Side-chain swaps in a minibinder against an FtsH ternary system domain-containing protein

The target is an FtsH ternary system domain-containing protein from a Polyangiaceae bacterium, and the sequence used here may be just one domain of it.

Target sequence: MSRPFRVRVAETVRRHIVVEDGVECGLDLLQILPCEEQTQILAEELERRGFTVTGDVARRTSENGVELEVSLEEQRVSIKKRRERDVEHTEARILASLTPEATEAQREEVRQQADRSIEGKREADRRALTAELERELGDLRAELDDISVKVTQEALRRKASRMGEVESISEDPETGSMTIRIRV

The site combines a strand running from Gly176 to Val184, a helical surface from Asp145 to Met163, and a loop around Leu30. The binder has 65 residues, and its first strand pairs with that target strand through backbone hydrogen bonds.

Starting binder: MSSDRYIEITVYPERDDDGRELRFVFKMTYDDGSTKIAVIDLNKGGEENEDEADEFEALLMSLEK

Backbone model:
């Protein structure tokens, strides 16, 4: 008469999870003035919006961890979000008594299950990060469009001053419209 | 006898119905009431934008006379 034995097999896996997502796009600007002058206008507008300009690059990181980087001469934008965390996961089984070889096989299987669970957490983190970025892209696109409008308006204003005597400028911030009257 | 002519230039941004393509519409109005309109689409990519920017620049330079 044998009596069953119970053995607990447990494995803990610890991982540093890093996930990131991002997009790159053009900041399409109408070239109304020479490139160097339009680059200056763009840099000034970005500084007004909290970017730090260093050489040809303007950078801003939001409170939500969105990193914006603008190449001023190339007029390209990089929008990135990154998340890091440490995770720990333990899998365990309670087994009937086994040979040493069978017990070690079960321990390896439990370890592999813990690894799969951590990979599931990584994928969930990635999906959450992507969803967060997607929700933020609407506001960011609107901001990038407003930057394009403001730079274009300032460039046109400077161009108009070189064409003749500017009598008036009127702006409608709700539509982004600007009207310049020039006496020629 | 000064030549007191004027030109009004209106620029406004415009998006398509889907809100995807940003373009600029330039409307020039002369003191006789005639108008000219130039539409420049900034979302077509660099090469296409260069051609339209050249056309717009030529329009602006024609006004300097």
């Amino acid at each position: 008469m044998s009596r069953p034995f119970r053995v607990r097999v447990a494995e803990t896996v610890r991982r540093h999870i890093v996930v990131e997502d991002g997009v790159e796009c053009g900041l399409d600007l109408l070239q109304i003035l020479p490139c160097e002058e339009q680059t200056q206008i763009l840099a000034e507008e970005l500084e007004r919006r909290g970017f730090t300009v260093t050489g040809d690059v303007a950078r801003r990181t939001s409170e939500n961890g969105v990193e914006l980087e603008v190449s001023l001469e190339e007029q390209r934008v990089s929008i990135k979000k990154r998340r890091e965390r440490d995770v720990e996961h333990t899998e365990a089984r309670i087994l009937a008594s086994l040979t040493p070889e069978a017990t070690e096989a079960q321990r390896e299987e439990v370890r592999q299950q813990a690894d799969r669970s951590i990979e599931g957490k990584r994928e969930a983190d990635r999906r959450a990060l992507t969803a967060e970025l997607e929700r933020e892209l609407g506001d960011l696109r609107a901001e990038l469009d407003d930057i394009s409008v403001k730079v274009t308006q300032e460039a046109l204003r400077r161009k108009a001053s070189r064409m003749g005597e500017v009598e008036s400028i009127s702006e409608d911030p709700e539509t982004g419209s600007m009207t310049i009257r020039i006496r020629v | 006898m000064s030549s007191d002519r004027y030109i009004e230039i209106t620029v406004y941004p415009e998006r398509d119905d889907d809100g995807r393509e940003l373009r600029f519409v330039f409307k020039m109005t002369y003191d006789d009431g005639s108008t000219k309109i130039a539409v420049i689409d900034l979302n077509k990519g660099g090469e296409e934008n260069e051609d339209e920017a050249d056309e717009f620049e030529a329009l602006l330079m024609s006004l300097e006379k």

All structures and effects described here are computer predictions, not measurements. Each design makes one or more swaps in the running best, which is initially the starting binder.

1. Asn49Tyr changes a residue in the binder's helix that has no stable contact with the target. The swap makes predicted binding no different, so it is not kept. The tyrosine rests against target Gln31 and hydrogen-bonds to the backbone of Leu29 and Gln31. New contacts need not bring a net gain, perhaps because exposed backbone is already well served by water.

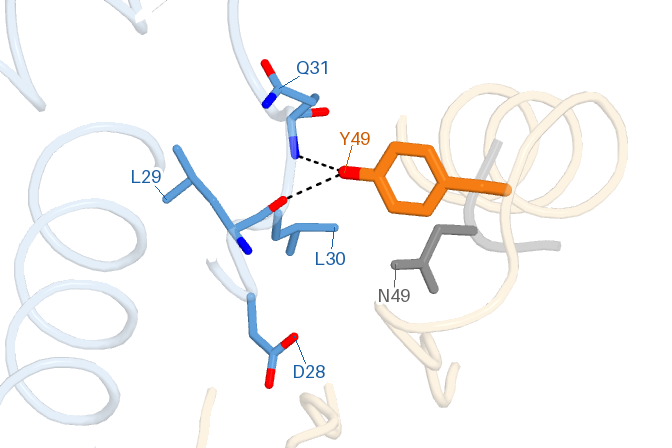
Asn49Tyr beside target Asp28 to Gln31, with the old side chain gray, the new one orange and target residues blue. The close-ups each come from a single predicted structure, whose polar contacts are dashed; only those that persist from model to model count as bonds in the text.

2. Leu42Val shortens a binder loop residue that lies against target Asp28, Leu29 and Leu30. Incorporating it is not expected to alter affinity, and it is set aside. Valine reaches the same residues, which suggests that leucine's extra length adds little.

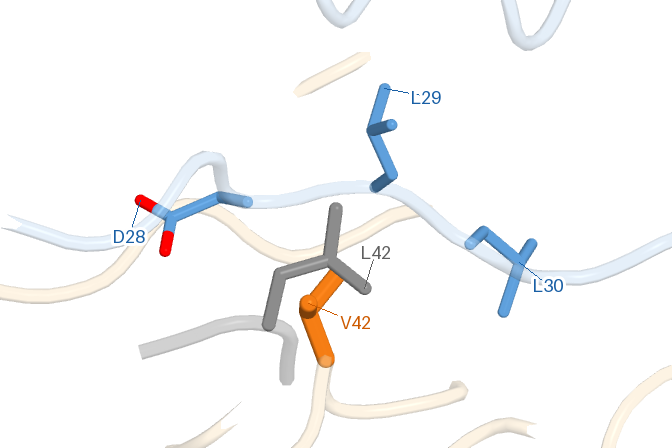
Leu42Val with target Asp28, Leu29 and Leu30.

3. Thr10Ile+Tyr12Asp+Leu42Met alters that loop residue along with binder Thr10, which hydrogen-bonds to target Thr179, and Tyr12, which leans on target Ser177. When these swaps enter the running best, modelled binding holds steady, and none is kept. Isoleucine trades the hydrogen bond for packing, aspartate does the reverse, and methionine only grazes target Leu27 and Asp28. These positions may be tolerant, or gains and losses may cancel.

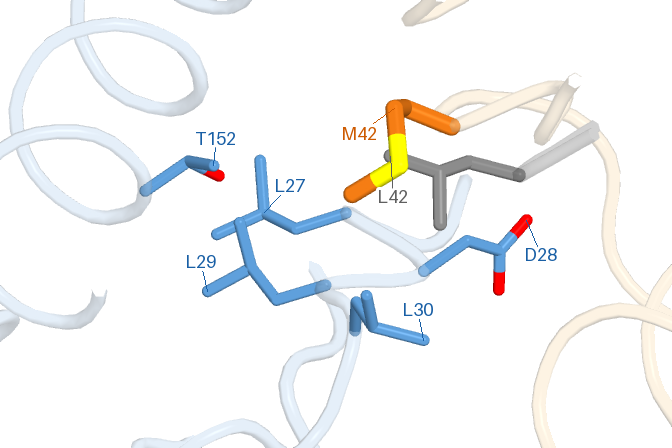
Leu42Met with target Leu27 to Leu30 and Thr152.

4. Glu8Trp+Ile40Leu+Leu60Glu replaces binder Glu8, which touches target Thr179 and forms a salt bridge with Arg181; Ile40, which touches target Leu30; and Leu60, which touches target Lys159. In this binder, the combination reduces predicted binding and is dropped. Tryptophan keeps the packing without the salt bridge, and leucine still meets target Leu30. Binder Glu60 pairs with target Lys159 but also brings charge against the nonpolar Met163. That could be costly, though no single swap can be blamed.

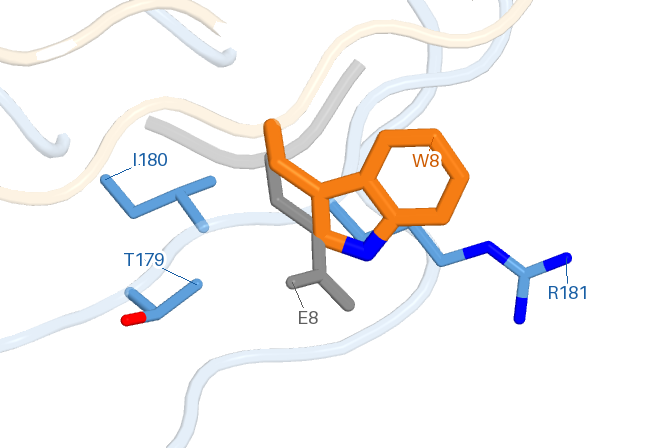
Glu8Trp with target Thr179, Ile180 and Arg181.

5. Glu8Ile changes only the binder glutamate that meets target Thr179 and Arg181. Calculations indicate that it is neutral toward complex formation, and it is not retained. Isoleucine lies against the arginine with no charge to offer. The salt bridge therefore seems dispensable, and its loss alone is unlikely to explain design 4.

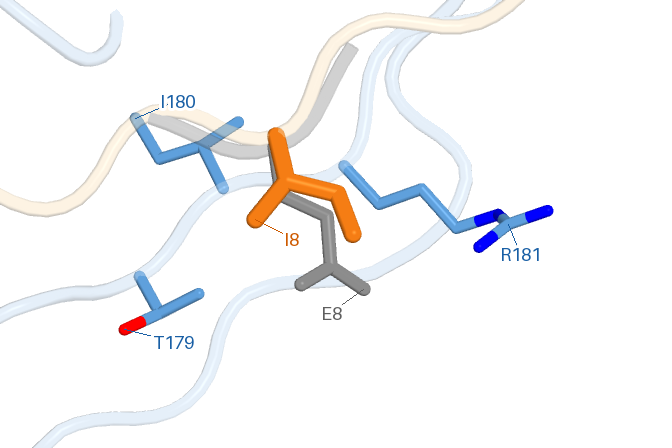
Glu8Ile with target Thr179, Ile180 and Arg181.

6. Leu60Phe enlarges the binder helix residue that rests on target Lys159. It makes computed binding no different, so leucine stays. The ring spreads across target Leu156, Lys159 and Met163, while binder Phe26 loses contact with Leu156. Packing may simply be redistributed.

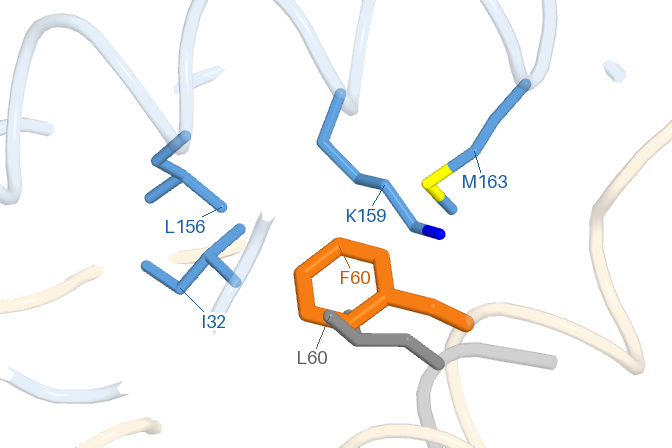
Leu60Phe with target Ile32, Leu156, Lys159 and Met163.

7. Ala53Ser adds a hydroxyl to a binder helix residue that only brushes target Leu30. Incorporating it is predicted to leave affinity unchanged, and it is not kept. Serine makes no lasting contact, so this position probably contributes little to the interface.

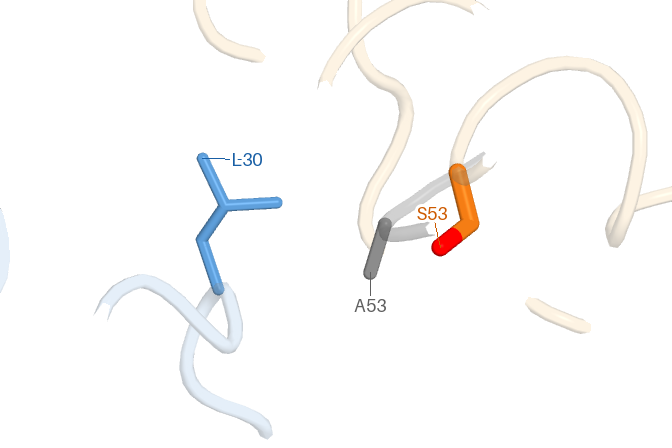
Ala53Ser near target Leu30.

8. Tyr6Glu replaces a ring on the binder's first strand that lies against target Arg181. When it is introduced, predicted binding improves, and this design becomes the running best. The glutamate packs against target Arg183 and forms a salt bridge with it, taking over from binder Asp4, although it also nears the like-charged target Glu167. An acid plausibly suits this arginine-rich stretch. Changes elsewhere may contribute too: binder Glu57 now meets target Gln31, and binder Glu64 pairs with target Lys159.

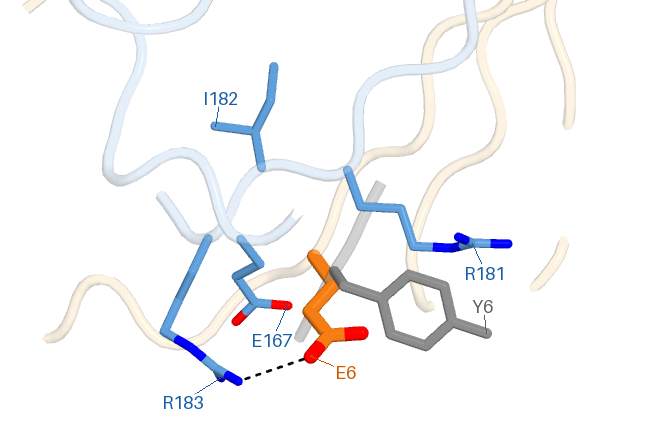
Tyr6Glu with target Glu167, Arg181, Ile182 and Arg183.

9. Phe24Leu shrinks a residue on the binder's second strand that covers target Ser148, Val149 and Thr152. In this binder, it does not alter modelled binding, and phenylalanine stays. Of those contacts, leucine keeps only Thr152, while binder Phe26 picks up target Leu156. A smaller hydrophobic side chain appears sufficient.

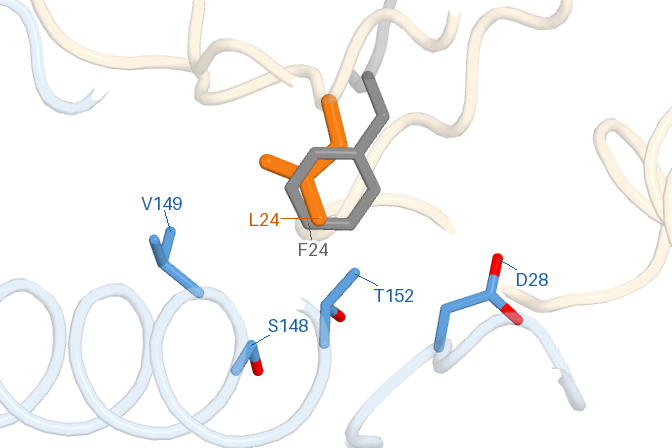
Phe24Leu with target Asp28, Ser148, Val149 and Thr152.

10. Ser3Lys+Val11Leu+Phe24Leu joins that same swap to changes at binder Ser3, which grazes target Val184, and Val11, which touches target Leu156 and pairs with the backbone of Met178. Calculations indicate a neutral effect on complex formation, so the running best stands. Lysine remains peripheral, and binder Leu24 again touches only target Thr152. Binder Leu11 keeps valine's contacts and extends to target Thr152 and Gln153, with no evident benefit in this combination.

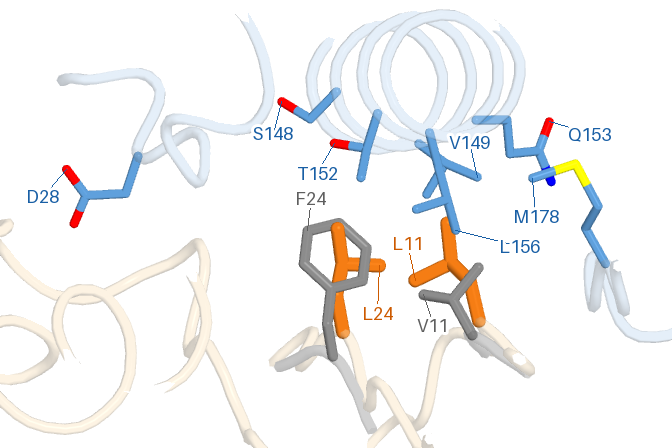
Val11Leu and Phe24Leu with target residues including Val149, Thr152, Gln153, Leu156 and Met178.

11. Phe56Ile removes a ring from the binder's helix where it meets target Leu30. The swap makes predicted binding weaker and is rejected. Isoleucine touches both Leu30 and Ile32 of the target, so its own contacts do not explain the decline. Binder Ile9, however, loses target Leu156 and Met163, hinting that the ring supports the packing around it.

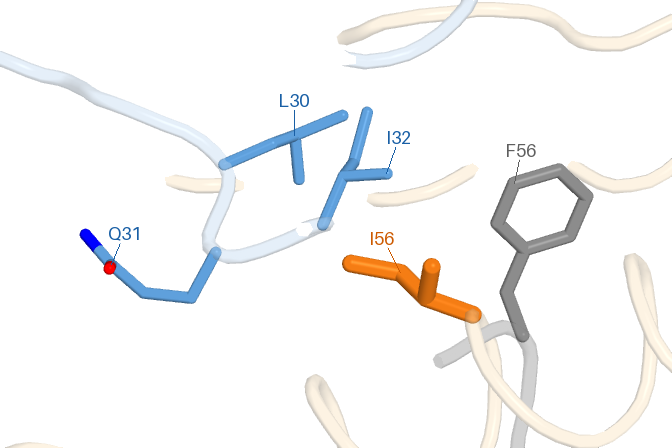
Phe56Ile with target Leu30, Gln31 and Ile32.

12. Ser3Trp+Asp4Glu+Ile9Met changes binder Ser3 and Asp4, which skim the end of the target strand, and Ile9, which nestles among target Leu156, Met163 and Ile182 and pairs with the backbone of Ile180. Incorporating these swaps is expected to reduce affinity, and they are discarded. Tryptophan hardly reaches target Val184, while glutamate gains a salt bridge with Arg183. Methionine keeps the backbone pairing and target Leu156 but loses Met163 and Ile182. That lost packing is a plausible cause, though it is not tested alone.

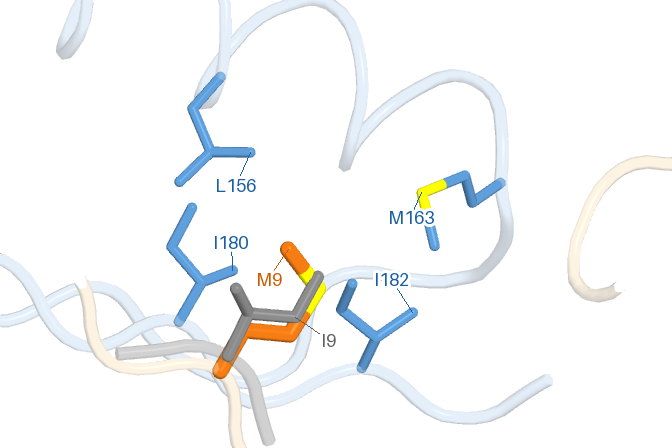
Ile9Met with target Leu156, Met163, Ile180 and Ile182.

13. Arg5Val alters a binder strand residue whose backbone hydrogen-bonds to target Val184. When it enters the running best, computed binding declines, so arginine stays. Valine preserves that bond, leaving no local explanation. Contacts lost elsewhere, including binder Ile9 with target Met163, suggest an indirect effect.

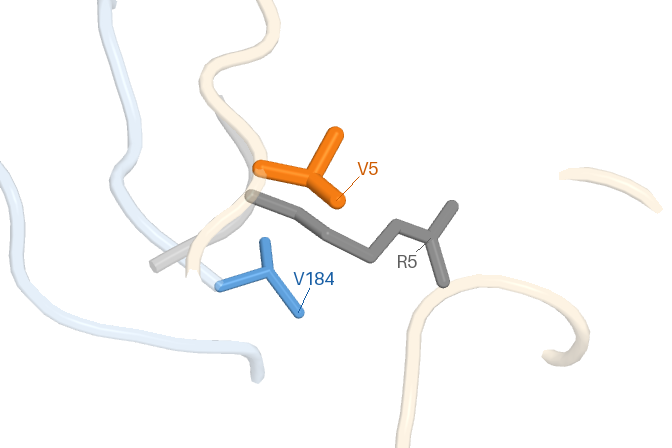
Arg5Val with target Val184.

14. Phe56Asp puts an acid in place of the binder ring that touches target Leu30. In this binder, it reduces predicted binding and is dropped. Aspartate holds no contact with the target, and binder Ile9 loses target Met163 and Ile182. A nonpolar and a charged replacement both disturb Ile9, so the size and shape of phenylalanine probably matter.

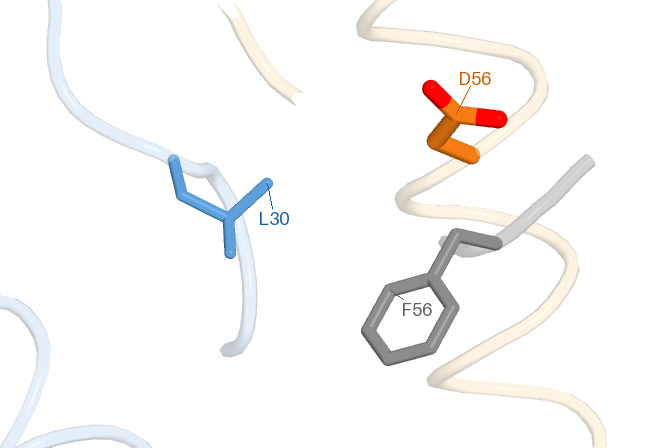
Phe56Asp near target Leu30.

15. Glu57Leu replaces a binder helix residue that touches target Leu30 and Gln31 and hydrogen-bonds to the Gln31 backbone. Calculations indicate that it favors complex formation, and it joins Tyr6Glu in the running best. Leucine gives up the hydrogen bond and settles against target Leu30 and Ile32. Covering these oily side chains with another is likely more favorable than holding a charge beside them.

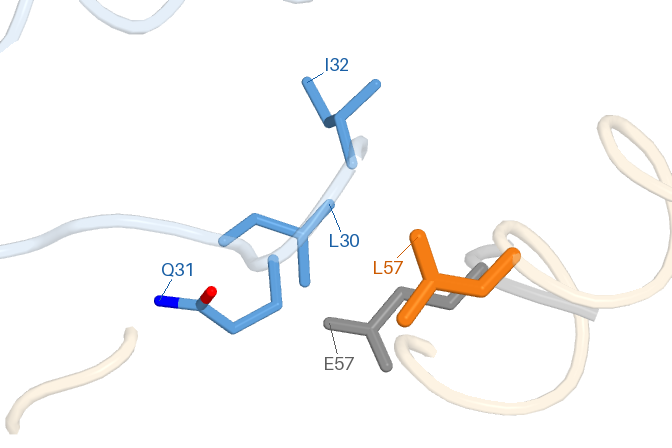
Glu57Leu with target Leu30, Gln31 and Ile32.

16. Leu22Ser+Leu60Thr+Glu64Asn changes binder Leu22, which rests on target Asp145; Leu60, which rests on target Lys159; and Glu64, which touches target Arg162 and forms a salt bridge with Lys159. Together they make predicted binding much weaker and are rejected. Serine loses contact, while threonine and asparagine meet target Met163 instead of their former partners. The salt bridge between binder Arg15 and target Asp145 also disappears. Loosening both ends of the helical surface may explain the large drop, but the swaps cannot be separated.

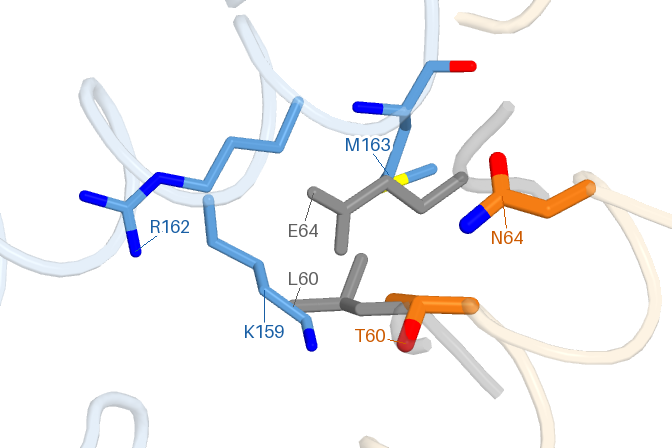
Glu64Asn and Leu60Thr with target Lys159, Arg162 and Met163, the old binder laid onto the new pose.

17. Glu6Trp+Phe24Leu+Leu63Ala replaces binder Glu6, paired with target Arg183 and close to Glu167; Phe24, on target Ser148, Val149 and Thr152; and Leu63, on target Met163. Incorporating the set is not expected to alter affinity, and it is not kept. Tryptophan lies against target Arg181, leucine retains Thr152, and alanine just brushes Met163. The salt bridge from design 8 thus seems replaceable here, perhaps because new packing and relief from target Glu167 offset its loss.

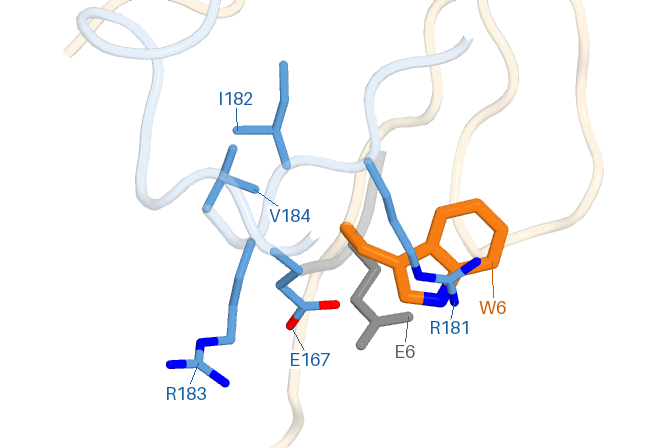
Glu6Trp with target Glu167 and Arg181 to Val184.

18. Val11Leu+Tyr12Asn+Asn43Tyr changes binder Val11, which touches target Leu156 and Met178; Tyr12, which leans on target Ser177; and Asn43, which hydrogen-bonds to target Asp28. When these swaps are introduced, modelled binding improves, and all are carried forward. Leucine shifts to target Thr152 and Gln153 while keeping its backbone bond to Met178. Asparagine hydrogen-bonds to target Ser177, and tyrosine only skims Asp28. A closer fit around the strand is possible, but Val11Leu and a similar Ser177 bond each appear in neutral designs (10 and 3), so no swap earns individual credit.

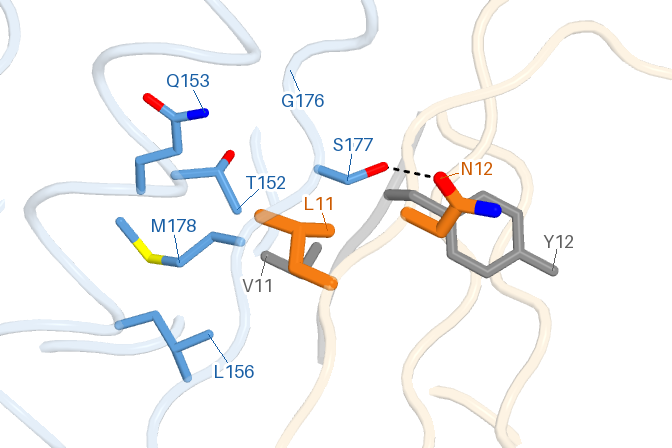
Val11Leu and Tyr12Asn with target Thr152, Gln153, Leu156 and Gly176 to Met178.

The best design overall carries Tyr6Glu+Val11Leu+Tyr12Asn+Asn43Tyr+Glu57Leu. Its predicted binding is far better than that of the starting binder, and its interface is modelled with confidence.

Final binder: MSSDREIEITLNPERDDDGRELRFVFKMTYDDGSTKIAVIDLYKGGEENEDEADEFLALLMSLEK

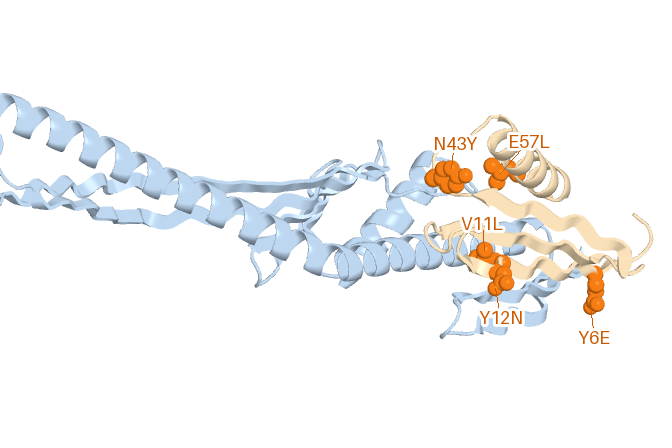
The final complex, with the target pale blue, the binder pale orange and side chains that differ from the start as orange spheres.

For this target, the predictions favor a binder strand whose positions 5, 7, 9 and 11 pair with the backbone of target Val184, Ile182, Ile180 and Met178. Branched hydrophobic side chains suit binder positions 7, 9 and 11, with Ile9 reaching target Leu156, Met163 and Ile182. On the strand's other face, glutamate at binder position 6 is favored over tyrosine near the target's arginines, although neither its salt bridge nor that of position 8 appears essential. Binder Thr10 and Asn12 supply hydrogen bonds to target Thr179 and Ser177.

Beside the target's Leu30 and Ile32, the predictions favor leucine at binder position 57 and phenylalanine at 56. Along the helical surface, they support keeping hydrophobic residues at binder positions 22, 24 and 60, with Arg15 facing target Asp145 and Glu64 facing target Lys159. Binder positions 24, 42, 49, 53 and 60 each tolerate some change. The changes to avoid are shrinking binder Phe56, replacing Arg5 with valine, and putting small polar residues at 22, 60 and 64 together; methionine at 9 and an acid at 60 remain suspect, having been tried only alongside other swaps.